User: The target is a YbaB/EbfC family nucleoid-associated protein from Nocardia, possibly just one domain of it.

Target sequence: MGDVARQQEEFERELIQVQRRIDRVVEECRTEEYRESSPDGLASVRVGGTGEVLDITLPRGFGDLNRPSWALGDDIDAAAGAIVAAVNAARSRAAEVAAQRFSEEFPVGEGFRG

Starting minibinder: DYISLKELYKKSLEEFKKFLAKLPGLSPKITKLIISLFVKVMKKSPNSDITIEDVLDILLIIAKQLEKKQ

Predicted starting complex, target first:
């Protein structure tokens, strides 16, 4: 087998291994879940590794229909802000973990120093 | 790019109406709460990657939690 054919086979094997390493990282991210709370603690959100919203927890008393309408309005406004903040925080956490996992799998300088 | 807030809400409200049609049995008070929450979440999310589909998924979870408490 000539040198060119051998180099081509080695390159193809390397591509397959890179693909398998990528697939492993993606699978690890996909199976993980991240829970973050808003800064005020009013909302907690659980997201998957791709950022899909899986669950939301609000305070036990949220939506108590016996409260005055003005108090319910304030509760709803606070909850809306908390939900947005918690989703953003949870998704940022998922992205940070994914970036870290890719960095561990493909370290800078791998293969440059022989 | 600027899309008028009115147009954004109009499109979102049509999707929200379809969502509400899928939720049988909500009391009028819970429905009003869910509508109010939808509006406020949409107003607070324009600078985030939160989509209308995300908002509707969130509201479904909350609506089911509130229904269980009733």
């Amino acid at each position: 087998m000539g040198d060119v054919a051998r180099q081509q086979e080695e390159f193809e094997r390397e591509l397959i291994q890179v693909q398998r390493r990528i697939d492993r990282v993606v699978e690890e991210c996909r199976t993980e879940e991240y829970r973050e709370s808003s800064p005020d603690g009013l909302a907690s959100v659980r997201v998957g590794g791709t950022g899909e919203v899986l669950d939301i927890t609000l305070p036990r008393g949220f939506g108590d229909l016996n409260r005055p309408s003005w108090a319910l309005g304030d509760d709803i406004d606070a909850a809306a802000g908390a939900i947005v903040a918690a989703v953003n925080a949870a998704r940022s956490r998922a992205a940070e973990v994914a970036a870290q996992r890719f960095s561990e799998e493909f370290p800078v300088g791998e293969g440059f120093r022989g | 790019d600027y899309i008028s807030l009115k147009e954004l809400y109009k499109k979102s409200l049509e999707e929200f109406k379809k969502f509400l049609a899928k939720l049988p049995g909500l009391s009028p008070k819970i429905t009003k709460l869910i509508i109010s929450l939808f509006v406020k979440v949409m107003k607070k999310s324009p600078n985030s990657d939160i989509t209308i589909e995300d908002v509707l998924d969130i509201l479904l979870i909350i609506a089911k939690q509130l229904e269980k408490k009733q």

What is the site like?

Model: It is largely hydrophobic. The target presents a helical face carrying Ile76, Ala80, Ile83 and Val84, with charged Asp77 and Arg91 alongside. Next to this lie a strand bearing Ile56 and a loop containing Leu58, Arg60, Phe62 and Leu65. The binder meets them with its second and third helices and the loop between. The structures are models, and each verdict on whether binding improves, weakens or holds is calculated rather than measured.

User: Take the starting design as the incumbent, the best so far. What does phenylalanine in place of the binder's Leu37 do?

Model: It is predicted to be damaging. The leucine, in the second helix, rests against the target's Ile76, Ala80 and Ile83. The ring also reaches the target's Phe62 and Ala79, but the binder's Leu33 loses the target's Phe62 and its Ile62 loses the target's Leu58. The ring may fit only at its neighbours' expense. Leucine stays.

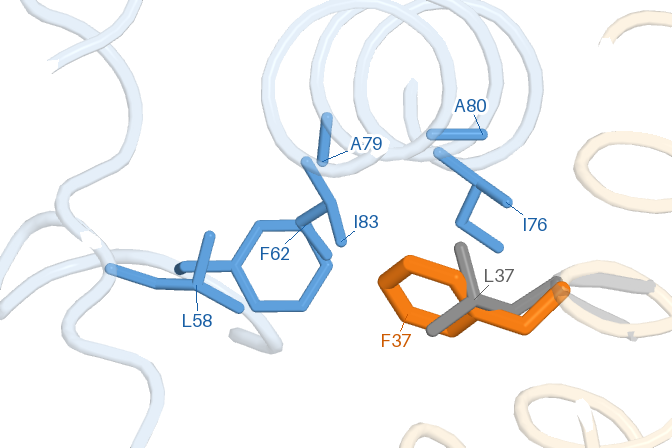
Phenylalanine in place of binder Leu37 near target Phe62, Ile76 and Ile83, with the old side chain gray, the new one orange and target residues blue. Only one of the repeated predictions is pictured each time, with dashes for its possible hydrogen bonds; the text counts only contacts that most of the models share.

User: And threonine in place of the binder's Ile61?

Model: This substitution is predicted to be damaging and is dropped. From the third helix, isoleucine lies against the target's Asp55. Threonine, smaller and more polar, only grazes Asp55 and Ile56, and the binder's Ile58 loses the target's Val53. The strand probably ends up less well covered.

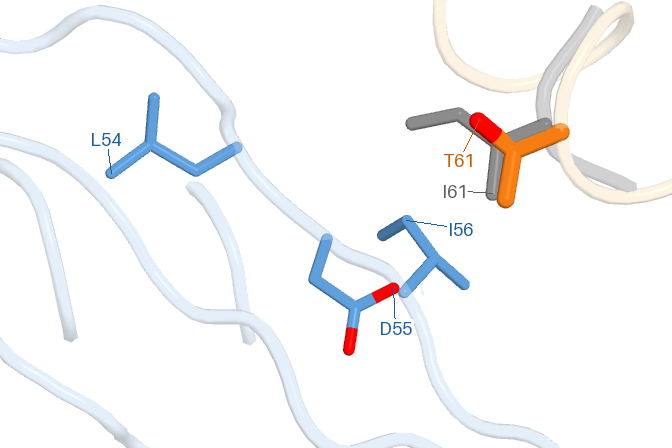
Threonine in place of binder Ile61, beside target Leu54, Asp55 and Ile56.

User: What about leucine in place of the binder's Ile30?

Model: That is predicted to be strongly advantageous, and it becomes the incumbent. Isoleucine at this second-helix position hardly reaches the target's Leu65, whereas leucine settles against it as the binder's Lys29 lets go. The binder's Leu37 also gains the target's Ala79, and its Ile62 the target's Ile56. Leucine branches farther from the backbone and suits helices better, which may help the whole face seat.

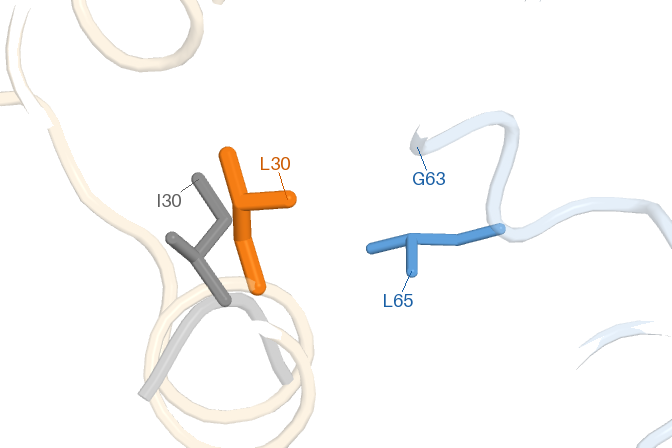
Leucine in place of binder Ile30, with target Gly63 and Leu65.

User: With Leu30 carried forward, how does isoleucine in place of the binder's Leu37 fare?

Model: The step is predicted to be severely damaging, so the incumbent stands. Leucine here now touches the target's Phe62, Ile76, Ala79, Ala80 and Ile83, while isoleucine keeps only Phe62 and Ile76. The binder's Leu30, Leu33 and Ile62 also lose contacts. These side chains are isomers, which points to shape as the cause.

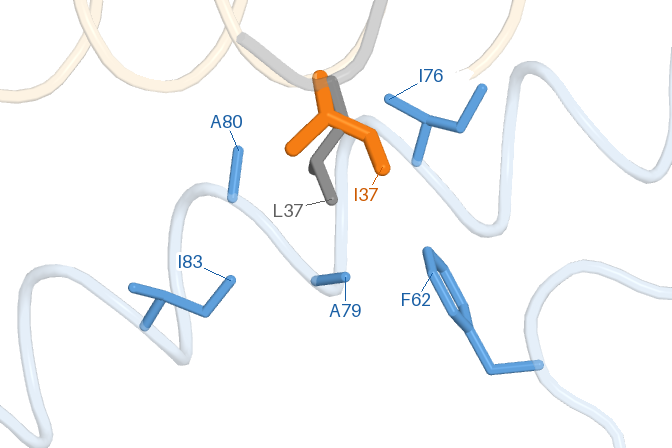
Isoleucine in place of binder Leu37, among target Phe62, Ile76, Ala79, Ala80 and Ile83.

User: What happens with leucine in place of the binder's Lys69?

Model: It is predicted to be damaging and is not kept. The lysine, at the end of the third helix, hydrogen-bonds to the backbone of the target's Arg60. Leucine cannot do that and finds no lasting contact. A backbone hydrogen bond from the binder's Asp49 to the target's Arg91 appears, apparently without compensating.

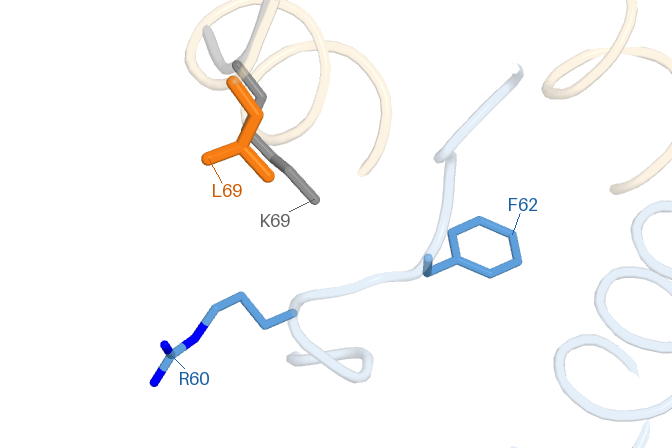
Leucine in place of binder Lys69, near target Arg60 and Phe62.

User: And leucine in place of Ser48, in the binder's loop?

Model: The substitution is predicted to be damaging, and serine stays. Serine just brushes the target's Asn88, and leucine makes no stable contact. So small a change in contacts leaves the result largely unexplained.

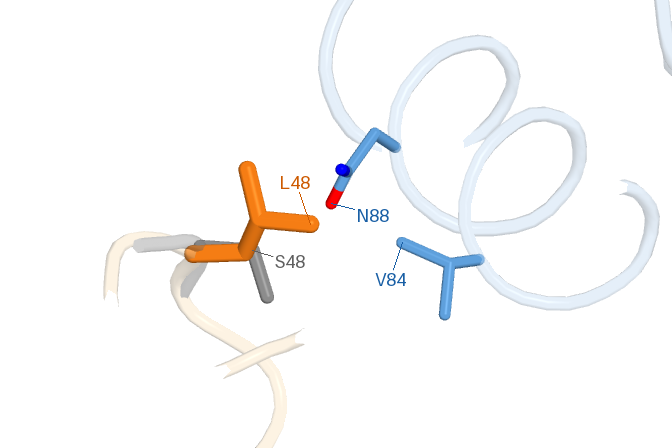
Leucine in place of binder Ser48, near target Val84 and Asn88.

User: How about methionine in place of the binder's Leu37?

Model: Methionine is predicted to be damaging, leaving the incumbent unchanged. Of leucine's partners on the target it retains only Ile76. The binder's Leu30 loses the target's Leu65 and its Leu33 the target's Phe62, although its Ile61 regains the target's Asp55. With aromatic, beta-branched and unbranched replacements all behind, this pocket seems to need leucine's particular outline.

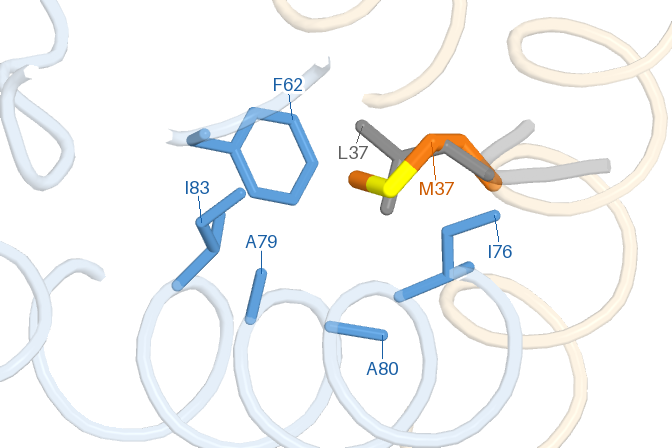
Methionine in place of binder Leu37, with target Phe62, Ile76, Ala80 and Ile83.

User: What does aspartate in place of the binder's Lys69 do?

Model: This step is predicted to be damaging and is set aside. The hydrogen bond to the backbone of the target's Arg60 disappears, and aspartate holds no steady contact, though the binder's Lys29 returns to the target's Leu65. An acid might seem a natural partner for arginine, but lysine's partner is the backbone, and a short carboxylate cannot replace a long hydrogen-bond donor.

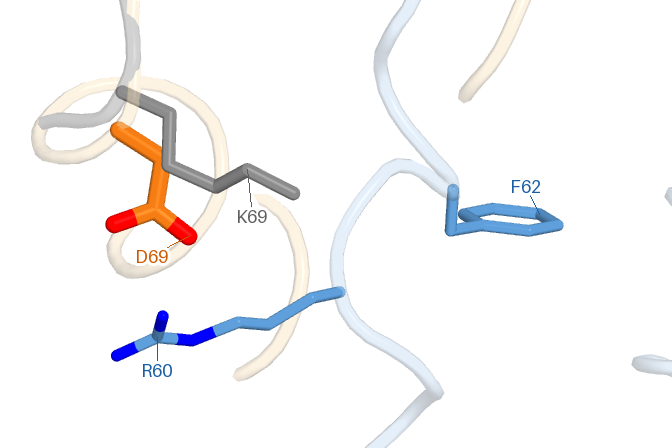
Aspartate in place of binder Lys69, near target Arg60 and Phe62.

User: And tryptophan in place of the binder's Ile50?

Model: It is predicted to be damaging, so isoleucine remains. Both side chains reach from the loop to the target's Val84 and Val87, and tryptophan adds a hydrogen bond to the target's Asn88. The contacts do not account for the loss, though the bulky ring might strain the loop.

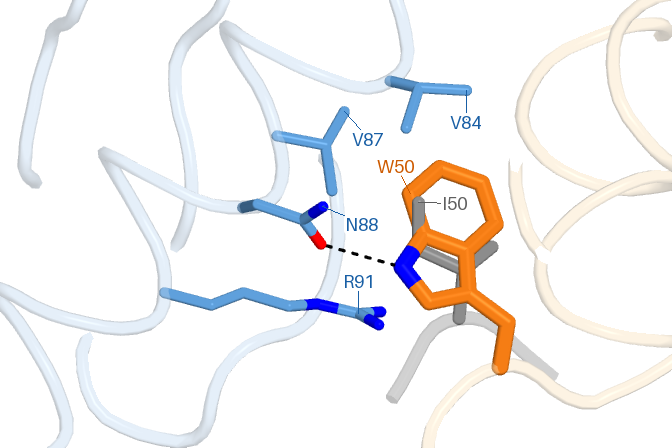
Tryptophan in place of binder Ile50, with target Val84, Val87, Asn88 and Arg91.

User: What about aspartate in place of the binder's Val41?

Model: That is predicted to be severely damaging and is discarded. Valine, in the second helix, sits against the target's Ala80. With aspartate, the binder cannot be placed reliably on the target, so no new contacts can be described. Burying a charge against a nonpolar surface is the likely cost.

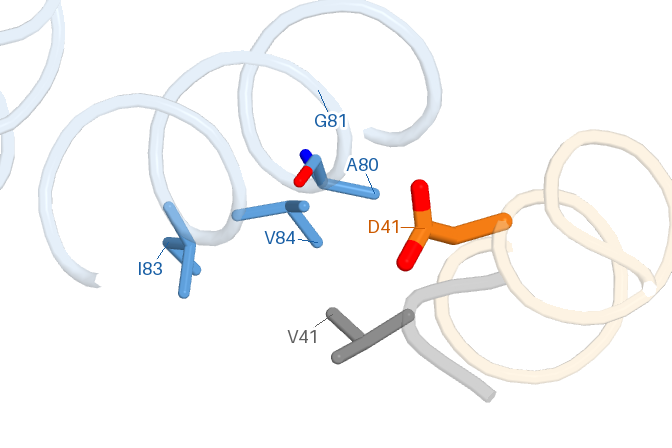
Aspartate in place of binder Val41, laid onto the earlier design's pose beside target Ala80, Gly81, Ile83 and Val84.

User: How does aspartate in place of the binder's Ser36 fare?

Model: This one is predicted to be tolerated, about level with the incumbent, which stays. Serine leans on the target's Ile76 from the second helix, and aspartate only skims it. The position probably lies at the rim, where a charge can stay in water.

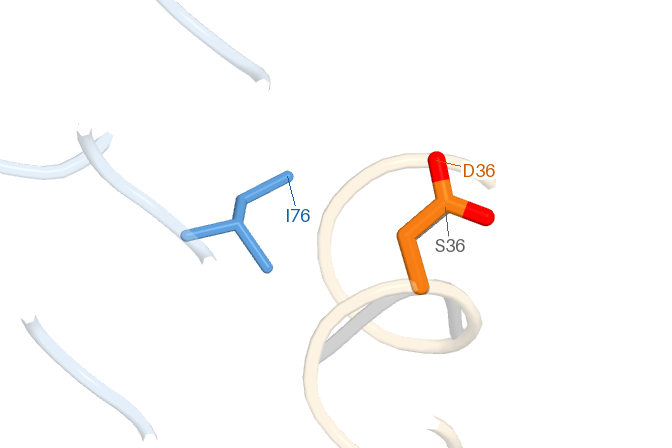
Aspartate in place of binder Ser36, next to target Ile76.

User: And glutamate in place of the binder's Leu66?

Model: Glutamate is predicted to be highly damaging, and leucine is retained. The leucine, in the third helix, lies against the target's Phe62, while glutamate makes only glancing contact with Phe62 and Gly63. The binder's Leu30, Leu37 and Ile62 lose the target's Leu65, Ala79 and Ile56, respectively. Trading a hydrophobic partner of that ring for a charge appears to loosen both helices' grip.

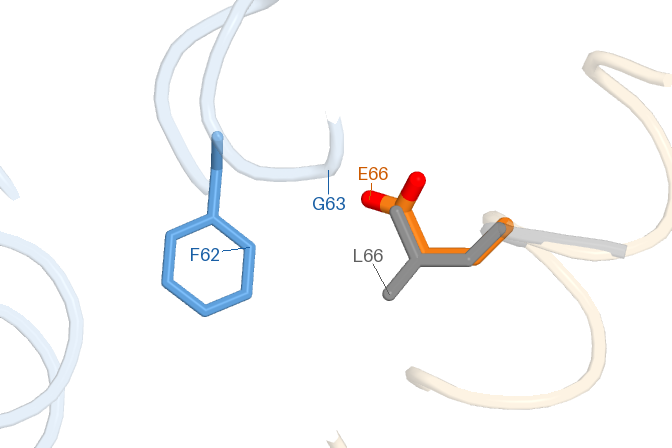
Glutamate in place of binder Leu66, by target Phe62 and Gly63.

User: What about isoleucine in place of the binder's Lys69?

Model: The substitution is predicted to be damaging and is not adopted. Isoleucine gives up the bond to the backbone of the target's Arg60 and scarcely meets the target's Phe62. The binder's Leu30 and Ile62 lose contacts, while its Lys29 and Asp49 gain some. Every replacement of Lys69 forfeits that hydrogen bond, the likeliest shared explanation.

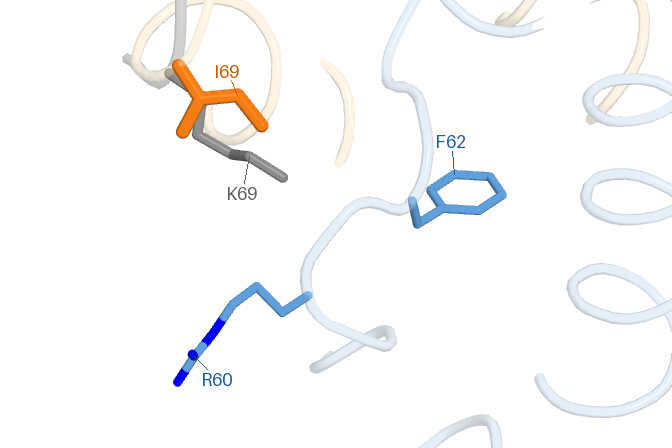
Isoleucine in place of binder Lys69, near target Arg60 and Phe62.

User: And valine in place of the binder's Ile62?

Model: Valine is predicted to be tolerated, but it does not displace the incumbent. Isoleucine extends from the third helix to the target's Ile56 and Leu58. Valine, a carbon shorter, keeps Leu58, and the binder's Lys29 picks up the target's Leu65. A smaller hydrophobic side chain seems sufficient here.

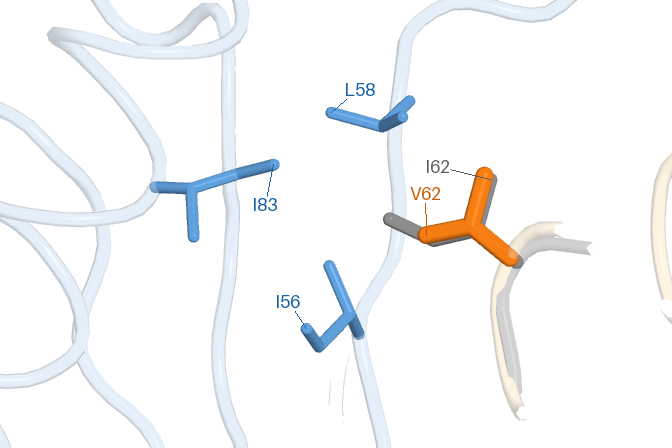
Valine in place of binder Ile62, with target Ile56, Leu58 and Ile83.

User: What does phenylalanine in place of the binder's Leu33 do?

Model: It is predicted to be advantageous and becomes the incumbent. From the second helix, leucine touches the target's Phe62, Gly63 and Ile76. The ring keeps these and extends to the target's Leu65 and Leu72, apparently filling spare room between loop and helix. The binder's Lys29 now rests on the target's Leu65 and hydrogen-bonds to its backbone. The binder's Lys44 gains the target's Val84 but loses its salt bridge to Asp77, and the binder's Ser36 leaves the target's Ile76.

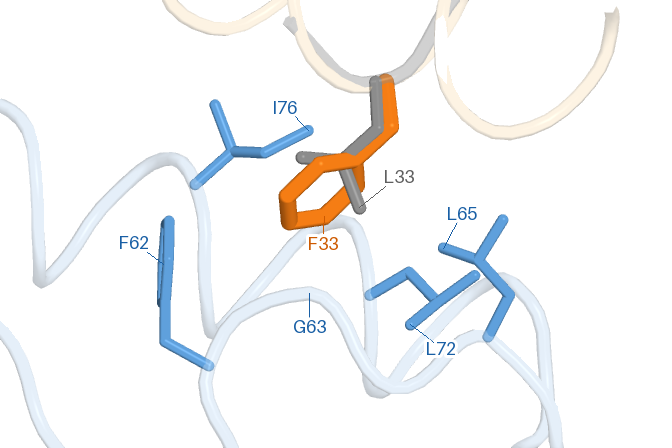
Phenylalanine in place of binder Leu33, among target Phe62, Gly63, Leu65, Leu72 and Ile76.

User: With Leu30 and Phe33 in, how about threonine in place of the binder's Ser48?

Model: This step is predicted to be tolerated, with no clear gain, so serine stays. Serine lightly touches the target's Val84 and Asn88. Threonine, with its extra methyl, sits more firmly on Val84, but that seems to count for little.

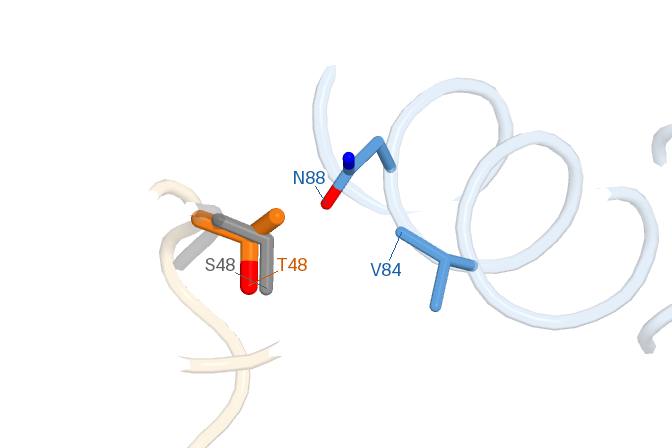
Threonine in place of binder Ser48, near target Val84 and Asn88.

User: And glutamate in place of the binder's Lys44?

Model: The charge reversal is predicted to be damaging and is dropped. Lysine, in the second helix, lies along the target's Ala80, Gly81 and Val84. Glutamate loses Val84, and the binder's Leu37 loses the target's Ala80, though the binder's Phe33 and Leu66 gain contacts. The incumbent has no salt bridge here to break, so shorter reach, or repulsion from the target's nearby Asp77, is a more plausible cause.

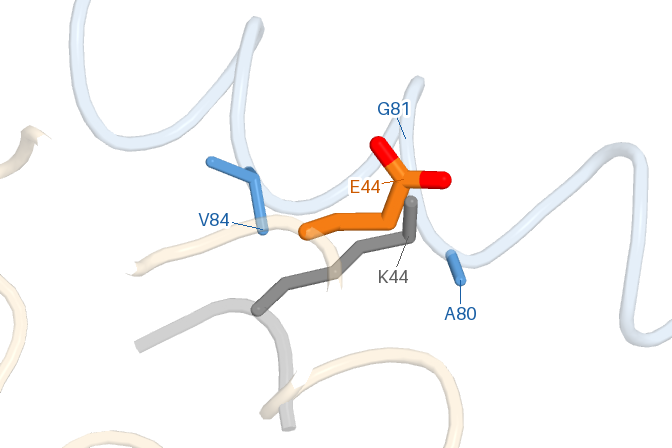
Glutamate in place of binder Lys44, with target Ala80, Gly81 and Val84.

User: What about alanine in place of the binder's Ser45?

Model: It is predicted to be tolerated, and the incumbent holds. Neither residue at this second-helix position keeps in contact with the target. The binder's Lys40 slips off the target's Ala80, at little apparent cost.

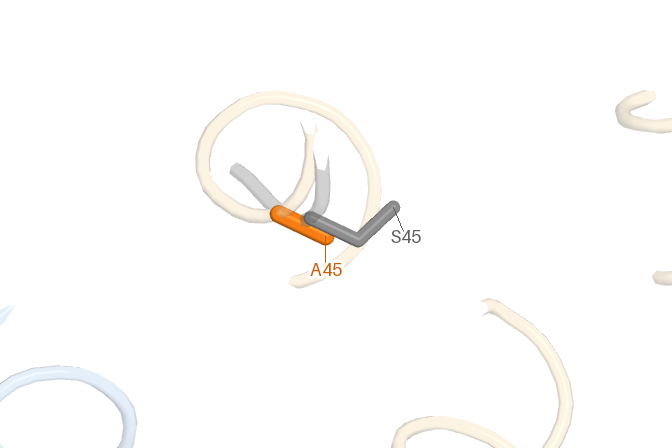
Alanine in place of binder Ser45, with no target residue close enough to draw.

User: Which design is best overall?

Model: The one with leucine in place of Ile30 and phenylalanine in place of Leu33. It is predicted to be far better than the start, and its interface is modelled with confidence.

Final sequence: DYISLKELYKKSLEEFKKFLAKLPGLSPKLTKFIISLFVKVMKKSPNSDITIEDVLDILLIIAKQLEKKQ

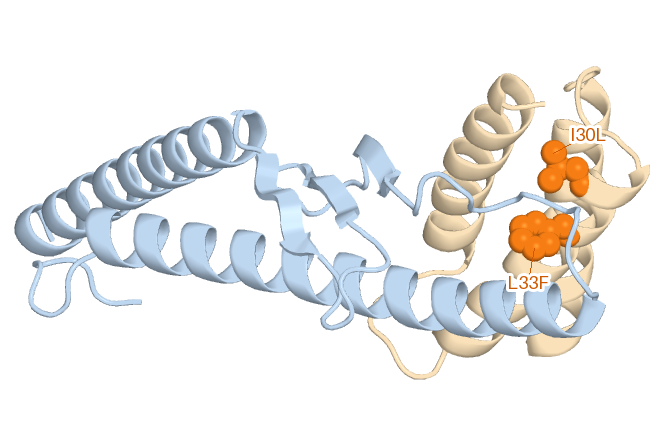
The final complex, with the target pale blue, the binder pale orange and the side chains that differ from the start as orange spheres.

User: What does this target want from a binder?

Model: The predictions favor a closely fitted hydrophobic face. On the binder's second helix, that means leucine at 30 against the target's Leu65, phenylalanine at 33 between the target's loop and helix, leucine specifically at 37, and nonpolar valine at 41 over the target's Ala80. In the binder's loop and third helix, they favor isoleucine at 50 and 61, isoleucine or valine at 62, and leucine at 66 against the target's Phe62.

Around that face, they favor lysine at binder position 69 for the backbone of the target's Arg60, and lysine over glutamate at 44. The binder's Lys40 and Asp54 form modelled salt bridges with the target's Asp77 and Arg91, but no step tests them. Binder positions 36, 45 and 48 accept the small substitutions tried.

The predictions argue most strongly against acids at binder positions 41 and 66 and isoleucine at 37. They also disfavor bulk for its own sake, as with phenylalanine at 37, leucine at 48 or tryptophan at 50.